# A nanobody against a translational machinery protein from Derxia

The starting design was a nanobody that lay against a strand and nearby helices of its target, a translational machinery protein from Derxia. Every structure and binding effect described here was computed rather than measured.

Target sequence: MTTFHAVVWLDHAQAHVLHFDADAADATHLKLRGKHARHPQQSDVNAFFADVGNALEDASEVLVTGSSGAAADFAAWARGHRPVLEKKIVGVETLAQPTDNQLVAHARKAFVKLDRFNGTPTPS

Starting nanobody: QVQLQESGGGLVQAGGSLRLSCAASGNPLSNYGVGWYRQAPGKEREFVAGIDGDLLLYADSVKGRFTISRDNAKNTVYLQMNSLKPEDTAVYYCAAVDMDLGIHYWGQGTQVTVSS

Structure prediction before any mutation:
């Protein structure tokens, strides 16, 4: 089933991907794999980002969150490697790691903020 | 209330860069979401980029080329525009947005013209 919204929180070692609609959310947890997990090589990071990208492919709109710099790194990777996904990324945000429930609640608020920005009222 | 003044617009060749500034007085911008918008002749004003705390939002047409940032000490928000295209030609406006009420407080606008 294609979900309308997704949010991911990631650092350079793990990701929490949540797909959600109005009432429900489903979680997928991913980890960077390989024997150099503490000092990952670029190929390890690219494979990890590919796993995250695959987990997000069914969403229509995606919010990318993460530790300092990680959300921007993933978005830049997607621009170079997954242009269809990159078009779905509506925003990026730096956050301290939340719980899955906190992440979904945060994402719902962030999509409301997007609506606030886009909903320019006509002056009276 | 908050008052906004844009600056940094001008004429630039395609492929070039400009940095727009949105300086605020009256209230701290940290109390608002801040958005950049643009309006080309004969078109409606459209959203370009937004910032609220650490949340950054971009319109599809500018992703990867434009970067929004905020300097709270200077009460100023910036739009760094790289790889400019003639299609980016417009008057650019900043707005402080009350995220609870949806009210926009607009600046006066700054013209950006990108020649081919």
């Amino acid at each position: 089933m294609t979900t309308f919204h997704a949010v991911v929180w990631l650092d350079h070692a793990q990701a929490h991907v949540l797909h959600f609609d109005a009432d429900a959310a489903d979680a997928t947890h991913l980890k960077l794999r390989g024997k150099h997990a503490r000092h990952p090589q670029q190929s390890d990071v690219n494979a990890f980002f590919a796993d995250v990208g695959n987990a997000l492919e069914d969403a229509s709109e995606v919010l990318v969150t993460g530790s300092s710099g990680a959300a921007a790194d993933f978005a830049a990777w997607a621009r170079g490697h997954r242009p269809v996904l990159e078009k779905k990324i509506v925003g990026v945000e730096t956050l301290a790691q939340p719980t899955d429930n906190q992440l979904v609640a945060h994402a719902r608020k962030a999509f409301v903020k997007l609506d606030r920005f886009n909903g320019t009222p006509t002056p009276s | 209330q908050v008052q906004l003044q844009e600056s940094g617009g001008g004429l630039v060749q395609a492929g070039g860069s400009l940095r727009l500034s949105c300086a605020a007085s009256g209230n701290p911008l940290s109390n608002y979401g801040v958005g950049w918008y643009r309006q080309a002749p004969g078109k409606e004003r459209e959203f370009v980029a937004g910032i609220d705390g650490d949340l950054l939002l971009y319109a599809d047409s500018v992703k990867g080329r434009f970067t929004i940032s905020r300097d709270n000490a200077k009460n100023t928000v910036y739009l760094q525009m790289n790889s400019l295209k003639p299609e980016d030609t417009a008057v650019y406006y900043c707005a402080a947005v009350d995220m609870d009420l949806g009210i926009h407080y607009w600046g006066q606008g700054t013209q950006v013209t990108v020649s081919s």

Residues are numbered sequentially along each chain, not by an antibody scheme. The binder gathered Y37 and F47 of its framework, L57 of CDR2, and V97 and M99 of CDR3 around the target's F117. Along the same target helix, K113 formed a salt bridge with binder D52, and R116 hydrogen-bonded to the CDR3 backbone. Binder L56 paired backbone to backbone with V92 of the target strand, while framework K63 reached the target backbone at E86, K87 and I89.

## CDR2 between strand and helix

The first design combined G35N in CDR1 with D52H and L57P in CDR2. Predicted affinity fell steeply, and no reliable pose emerged. Losing the acid that paired with target K113, or putting proline where leucine had covered target L114 and F117, could have been costly, but the three effects could not be separated.

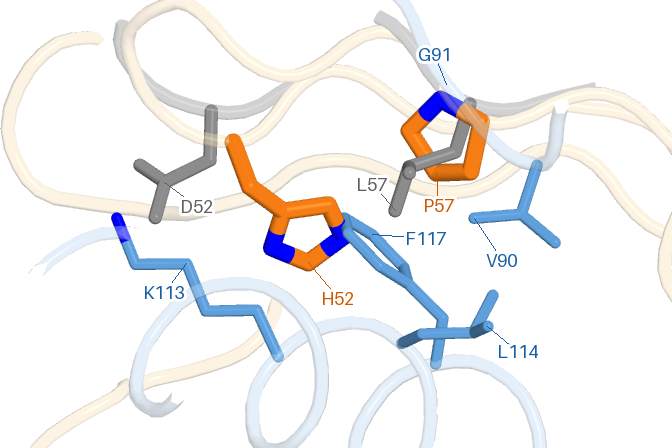
L57P and D52H, laid onto the earlier pose near target K113, L114 and F117, with old side chains gray, new ones orange and target residues blue. The close-ups each come from a single predicted structure, whose polar contacts are dashed; the text follows the consensus of the predictions, so the two can differ.

D54S, D100A and I103Y, made together on the starting design, were predicted to be beneficial. In CDR2, S54 hydrogen-bonded to target E93, which the aspartate had only grazed. In CDR3, A100 lost the backbone bond to target R116 in this model, and position 103 made no lasting contact before or after. Removing an acid beside E93 may have helped, though no swap was isolated. This design became the running best.

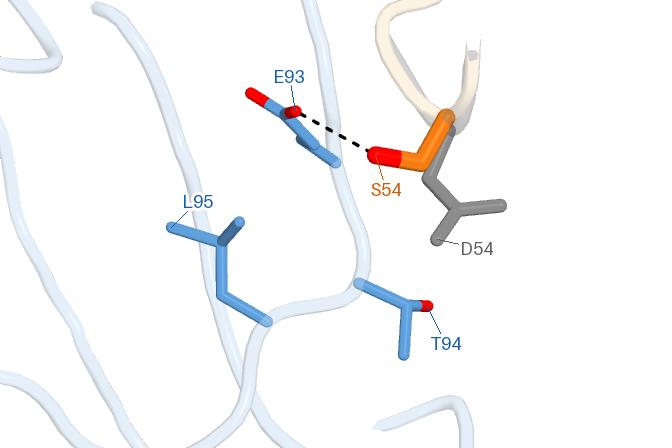
D54S beside target E93, T94 and L95.

With L57F added, predicted affinity rose, and the swap was carried forward. The ring kept leucine's contacts with target L114 and F117 and extended to V90, G91 and K113, apparently filling more of the space between strand and helix. Elsewhere, binder D60 gained a salt bridge to target K87, and binder L55 left target K113.

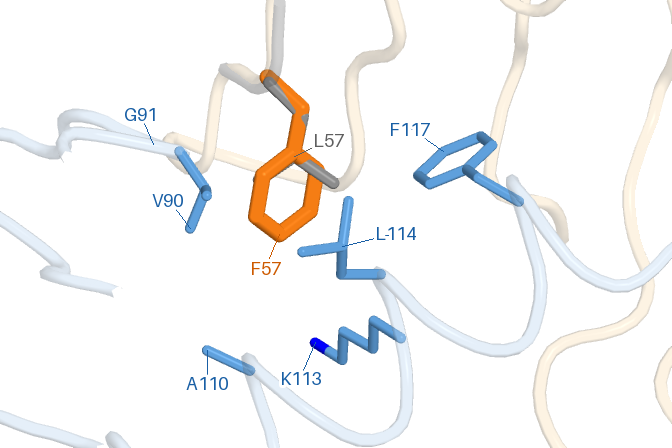
L57F among target V90, G91, K113, L114 and F117.

S54T was predicted to be neutral and was not kept. Both hydroxyl side chains hydrogen-bonded to target E93, and threonine's added packing there brought no evident benefit.

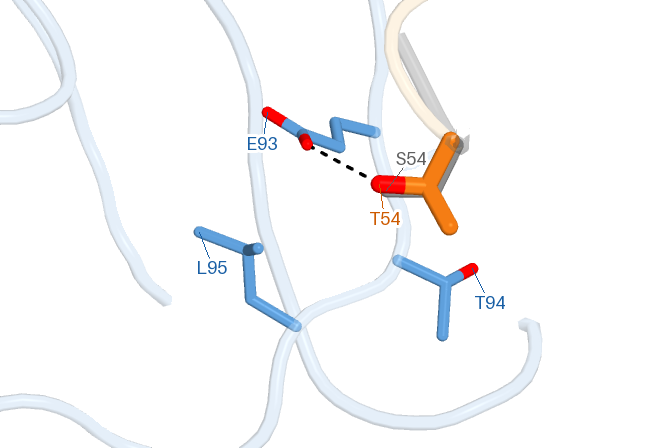
S54T beside target E93, T94 and L95.

## Around the target's F117

The next design carried G35W, D52W and L55M, a combination predicted to be strongly deleterious. It could not be placed on the target with confidence. Binder G35 had lain at the edge of target F117, D52 had paired with target K113, and L55 had rested on target E93 and A110. Crowding by two tryptophans and loss of the salt bridge were both plausible causes.

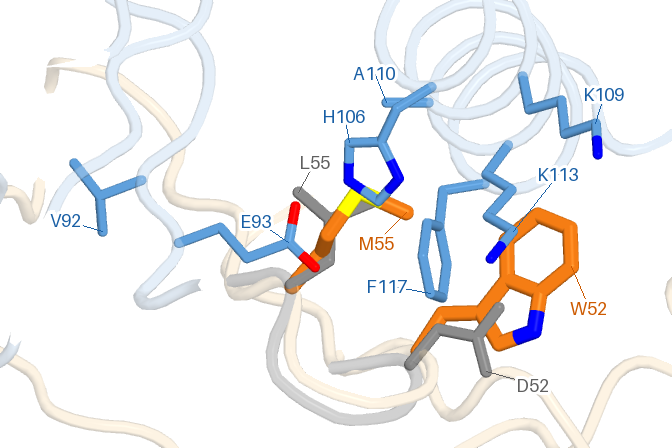
L55M and D52W, laid onto the earlier pose near target E93, A110, K113 and F117.

V34F, in CDR1, left predicted affinity about level, and the running best stood. Either side chain only brushed target F117, so the larger ring added no real interface.

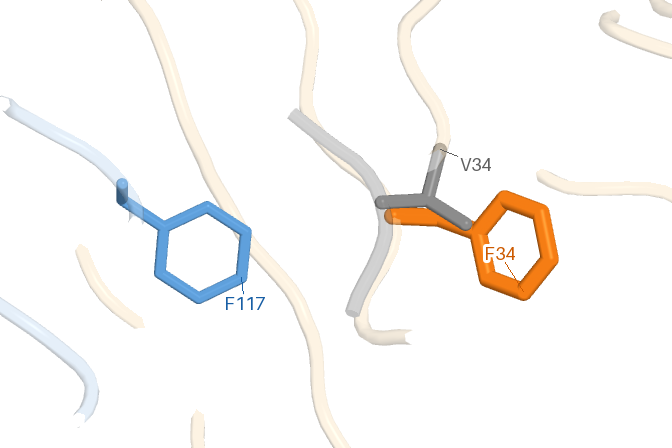
V34F with target F117.

When G33Q, G50E and L55D were combined, predicted affinity fell sharply. The model gave no trustworthy pose. Both glycines had bordered target F117, where there may have been little room for long polar side chains, and L55D put an acid where leucine had touched the acidic target E93. Any of the three could have contributed.

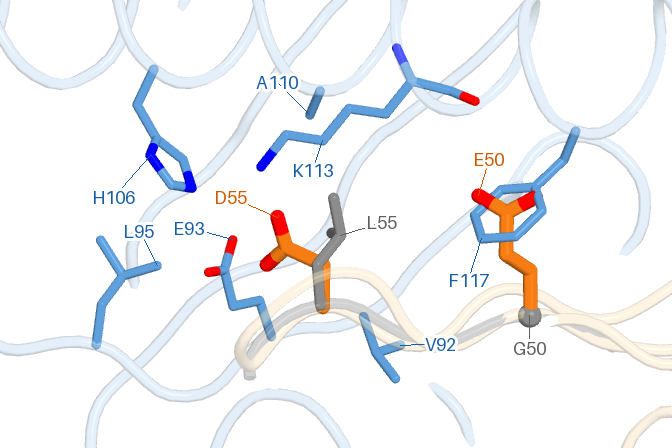
L55D and G50E, laid onto the earlier pose near target E93, A110, K113 and F117.

## The strand edge and the helix face

The CDR2 swap L56K was predicted to be deleterious. Leucine had both lain against target V92 and shared a backbone hydrogen bond with it, whereas lysine only skimmed target V90 to V92. Lysine has the same backbone groups, so leucine's nonpolar packing probably helped hold them in position.

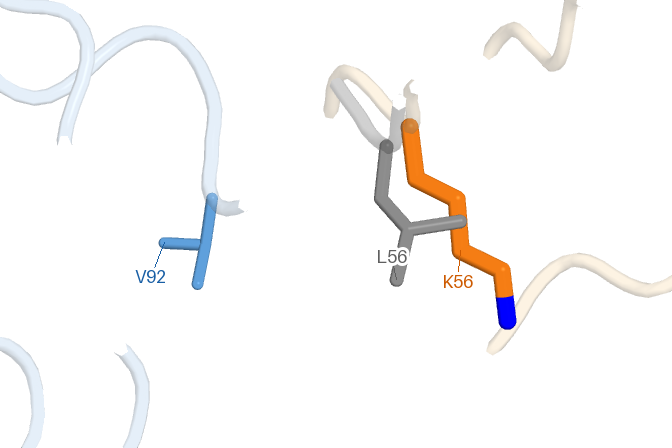
L56K beside target V92.

With M99Y, in CDR3, predicted affinity fell. Tyrosine retained methionine's contacts with target K113 and R116 but lost F117. Target R116 also lost its packing with binder V97 and its bond to the backbone of binder A100, which was present in the running best. A flexible side chain seemed to fit this helix face better than a rigid ring.

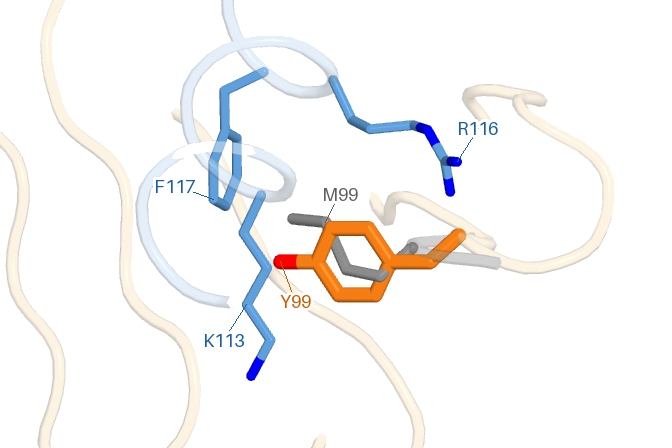
M99Y against target K113, R116 and F117.

F57W was predicted to be strongly deleterious. Tryptophan lay on the target helix at A110, K113, L114 and F117, but gave up phenylalanine's contacts with V90 and G91 on the strand side. The larger ring may have been unable to sit against both surfaces.

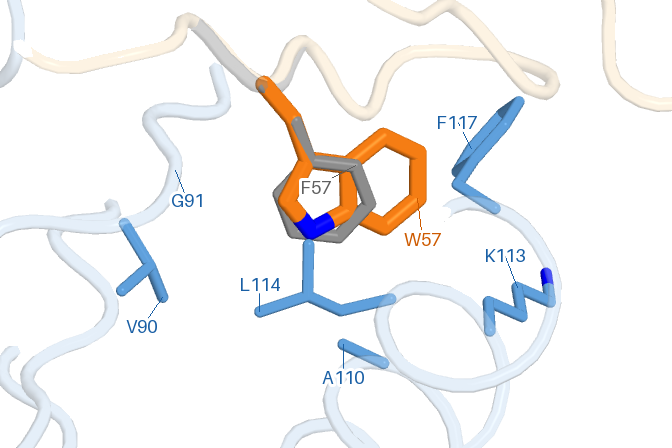
F57W among target V90, G91, A110, K113, L114 and F117.

S54T, F57T and Y103S came next, and predicted affinity rose. T57 kept contact with target L114 and F117 and replaced the ring's wider packing with a hydrogen bond to the backbone of target V90. T54 bonded to the backbone of target T94, where serine had bonded to E93, and position 103 remained free of steady contact.

Nearby, binder L55 shifted from target A110 to K113 and L114, while binder D52 and L56 lost some packing. The new bonds to the target backbone offered a plausible explanation, although no single swap could be credited. All three passed into the new running best.

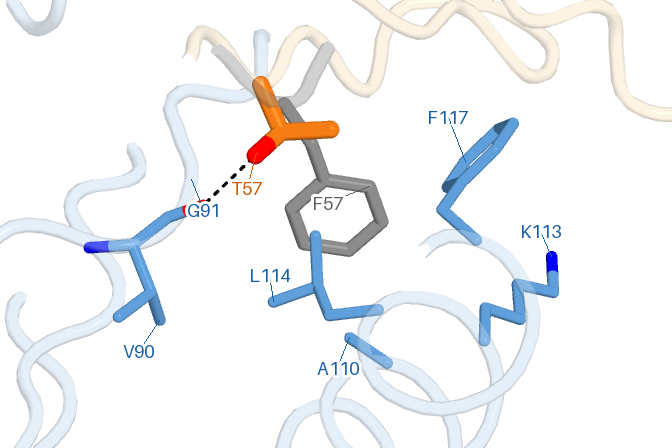
F57T among target V90, G91, L114 and F117.

## CDR2 beside the target's E93 and T94

T54H made little difference to predicted affinity and was not adopted. Histidine still lay against target T94 but lacked threonine's hydrogen bond, suggesting that this bond was dispensable. In the framework, K63 gained a hydrogen bond to target R79, and W106 lost contact with target P121.

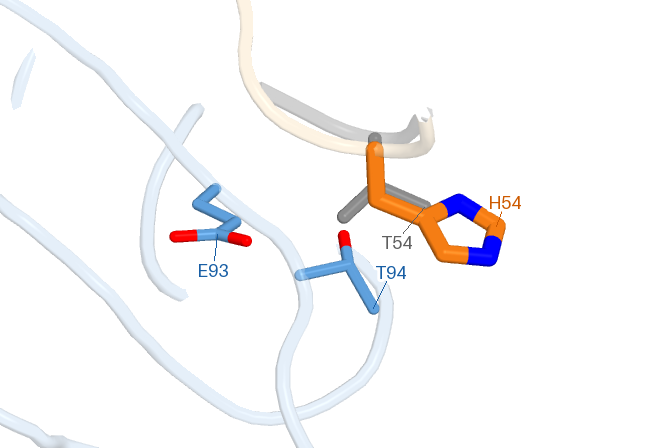
T54H beside target E93 and T94.

The combination of T54D, A100G and S103I was predicted to be neutral, leaving the running best unchanged. D54 touched target T94 without the hydrogen bond, and position 103 again found no steady partner. G100 preserved the bond to target R116, as suits an interaction made through the backbone.

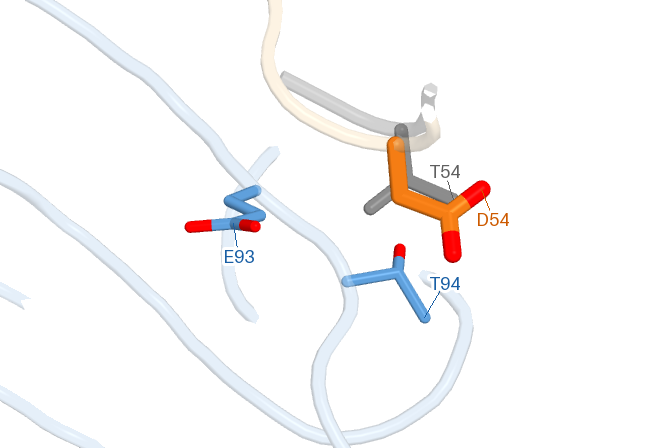
T54D beside target E93 and T94.

Three CDR2 swaps, G50Y, I51V and T54K, brought a large fall in predicted affinity. No dependable pose remained to explain it. Binder positions 50 and 51 had been at the fringe of target F117, and T54 had bonded to target T94. A tyrosine in place of glycine might have obstructed the approach of F117, but it was not tested alone.

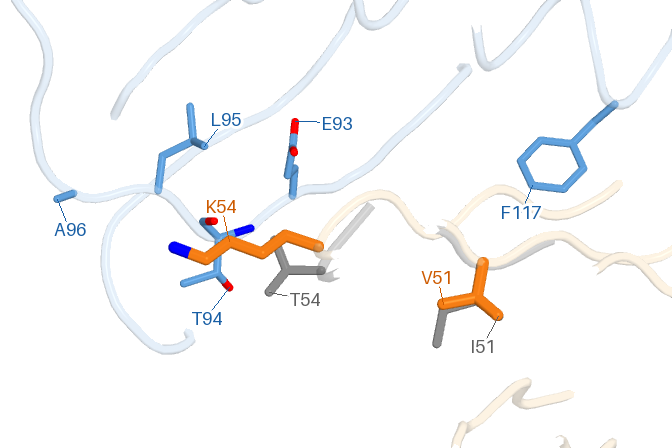
T54K and I51V, laid onto the earlier pose near target E93, T94 and F117.

A design with T54D, T57L and S103T was predicted to be strongly deleterious. L57 still covered target L114 and F117 but could not make threonine's bond to target V90. D54 kept only glancing contact with the strand, and binder K63 lost a salt bridge to target E86. Since aspartate at 54 had been tolerated alongside T57, and position 103 made no steady contact, T57L was the likeliest cause, perhaps jointly with T54D.

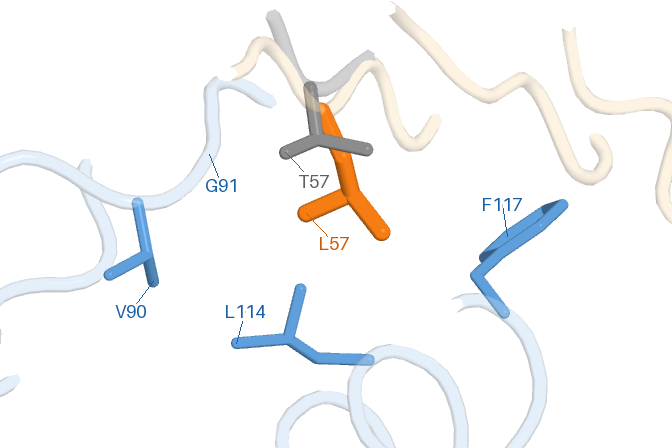
T57L among target V90, G91, L114 and F117.

Under V34A, I51R and T54S, predicted affinity held roughly steady, and none was retained. Serine reproduced threonine's packing and hydrogen bond at target T94. Binder positions 34 and 51 scarcely met target F117 before or after, which may explain why even arginine was accommodated.

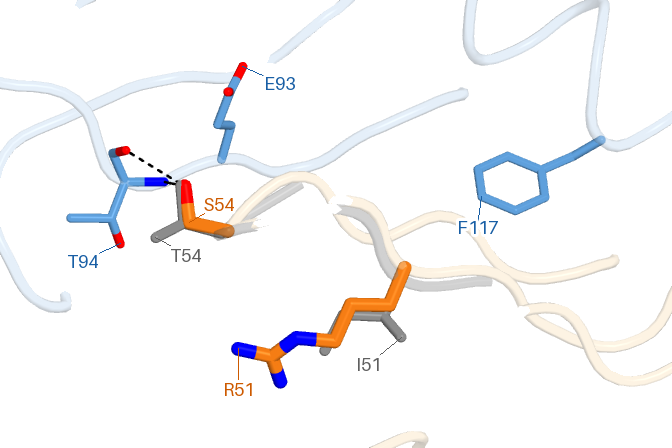
T54S and I51R with target E93, T94 and F117.

With T54I alone, predicted affinity fell steeply. Isoleucine, branched like threonine but without a hydroxyl, left target T94 for G91 and E93. The backbone bond of binder L56 slipped from target V92 to V90, and binder D52 lost its salt bridge with target K113. The nonpolar side chain appeared to favor a different resting place, pulling CDR2 out of register.

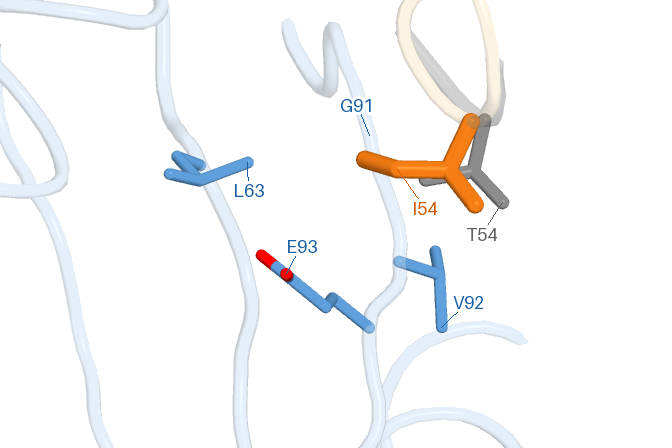
T54I near target L63, G91, V92 and E93, with the old binder laid onto the new pose.

## The interface as a whole

The best design overall was the one produced by S54T, F57T and Y103S. It differed from the start by D54T, L57T, D100A and I103S, its predicted affinity was far higher, and its interface was modelled with confidence.

Final nanobody: QVQLQESGGGLVQAGGSLRLSCAASGNPLSNYGVGWYRQAPGKEREFVAGIDGTLLTYADSVKGRFTISRDNAKNTVYLQMNSLKPEDTAVYYCAAVDMALGSHYWGQGTQVTVSS

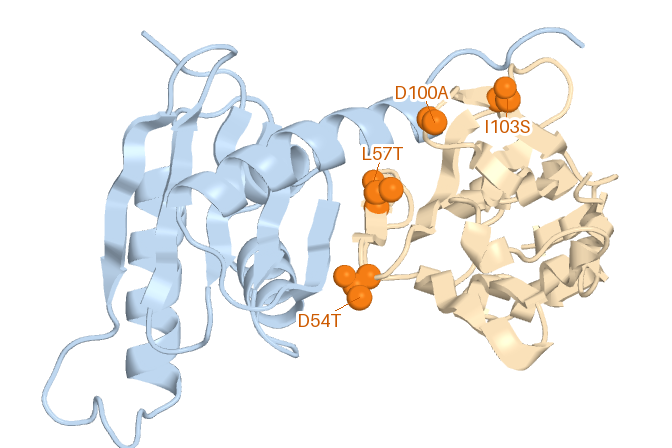
The final complex, with the target pale blue, the binder pale orange and side chains that differ from the start as orange spheres.

The predictions favored a binder that surrounded target F117 with Y37, F47, T57, V97 and a flexible M99, while pairing D52 with target K113, the CDR3 backbone with target R116, and K63 with target E86. Along the strand, they favored leucine at binder position 56 and a polar residue such as threonine or serine at 54. At 57, the favored side chains engaged both the helix and target V90, phenylalanine by packing and threonine, in the best combination, by a hydrogen bond. Binder positions 34, 100 and 103 tolerated variety.

The predictions argued against isoleucine at 54, lysine at 56, tryptophan at 57 and tyrosine at 99. They also disfavored every design that replaced binder G33, G35, G50, D52 or L55, although those swaps were only ever made in combination.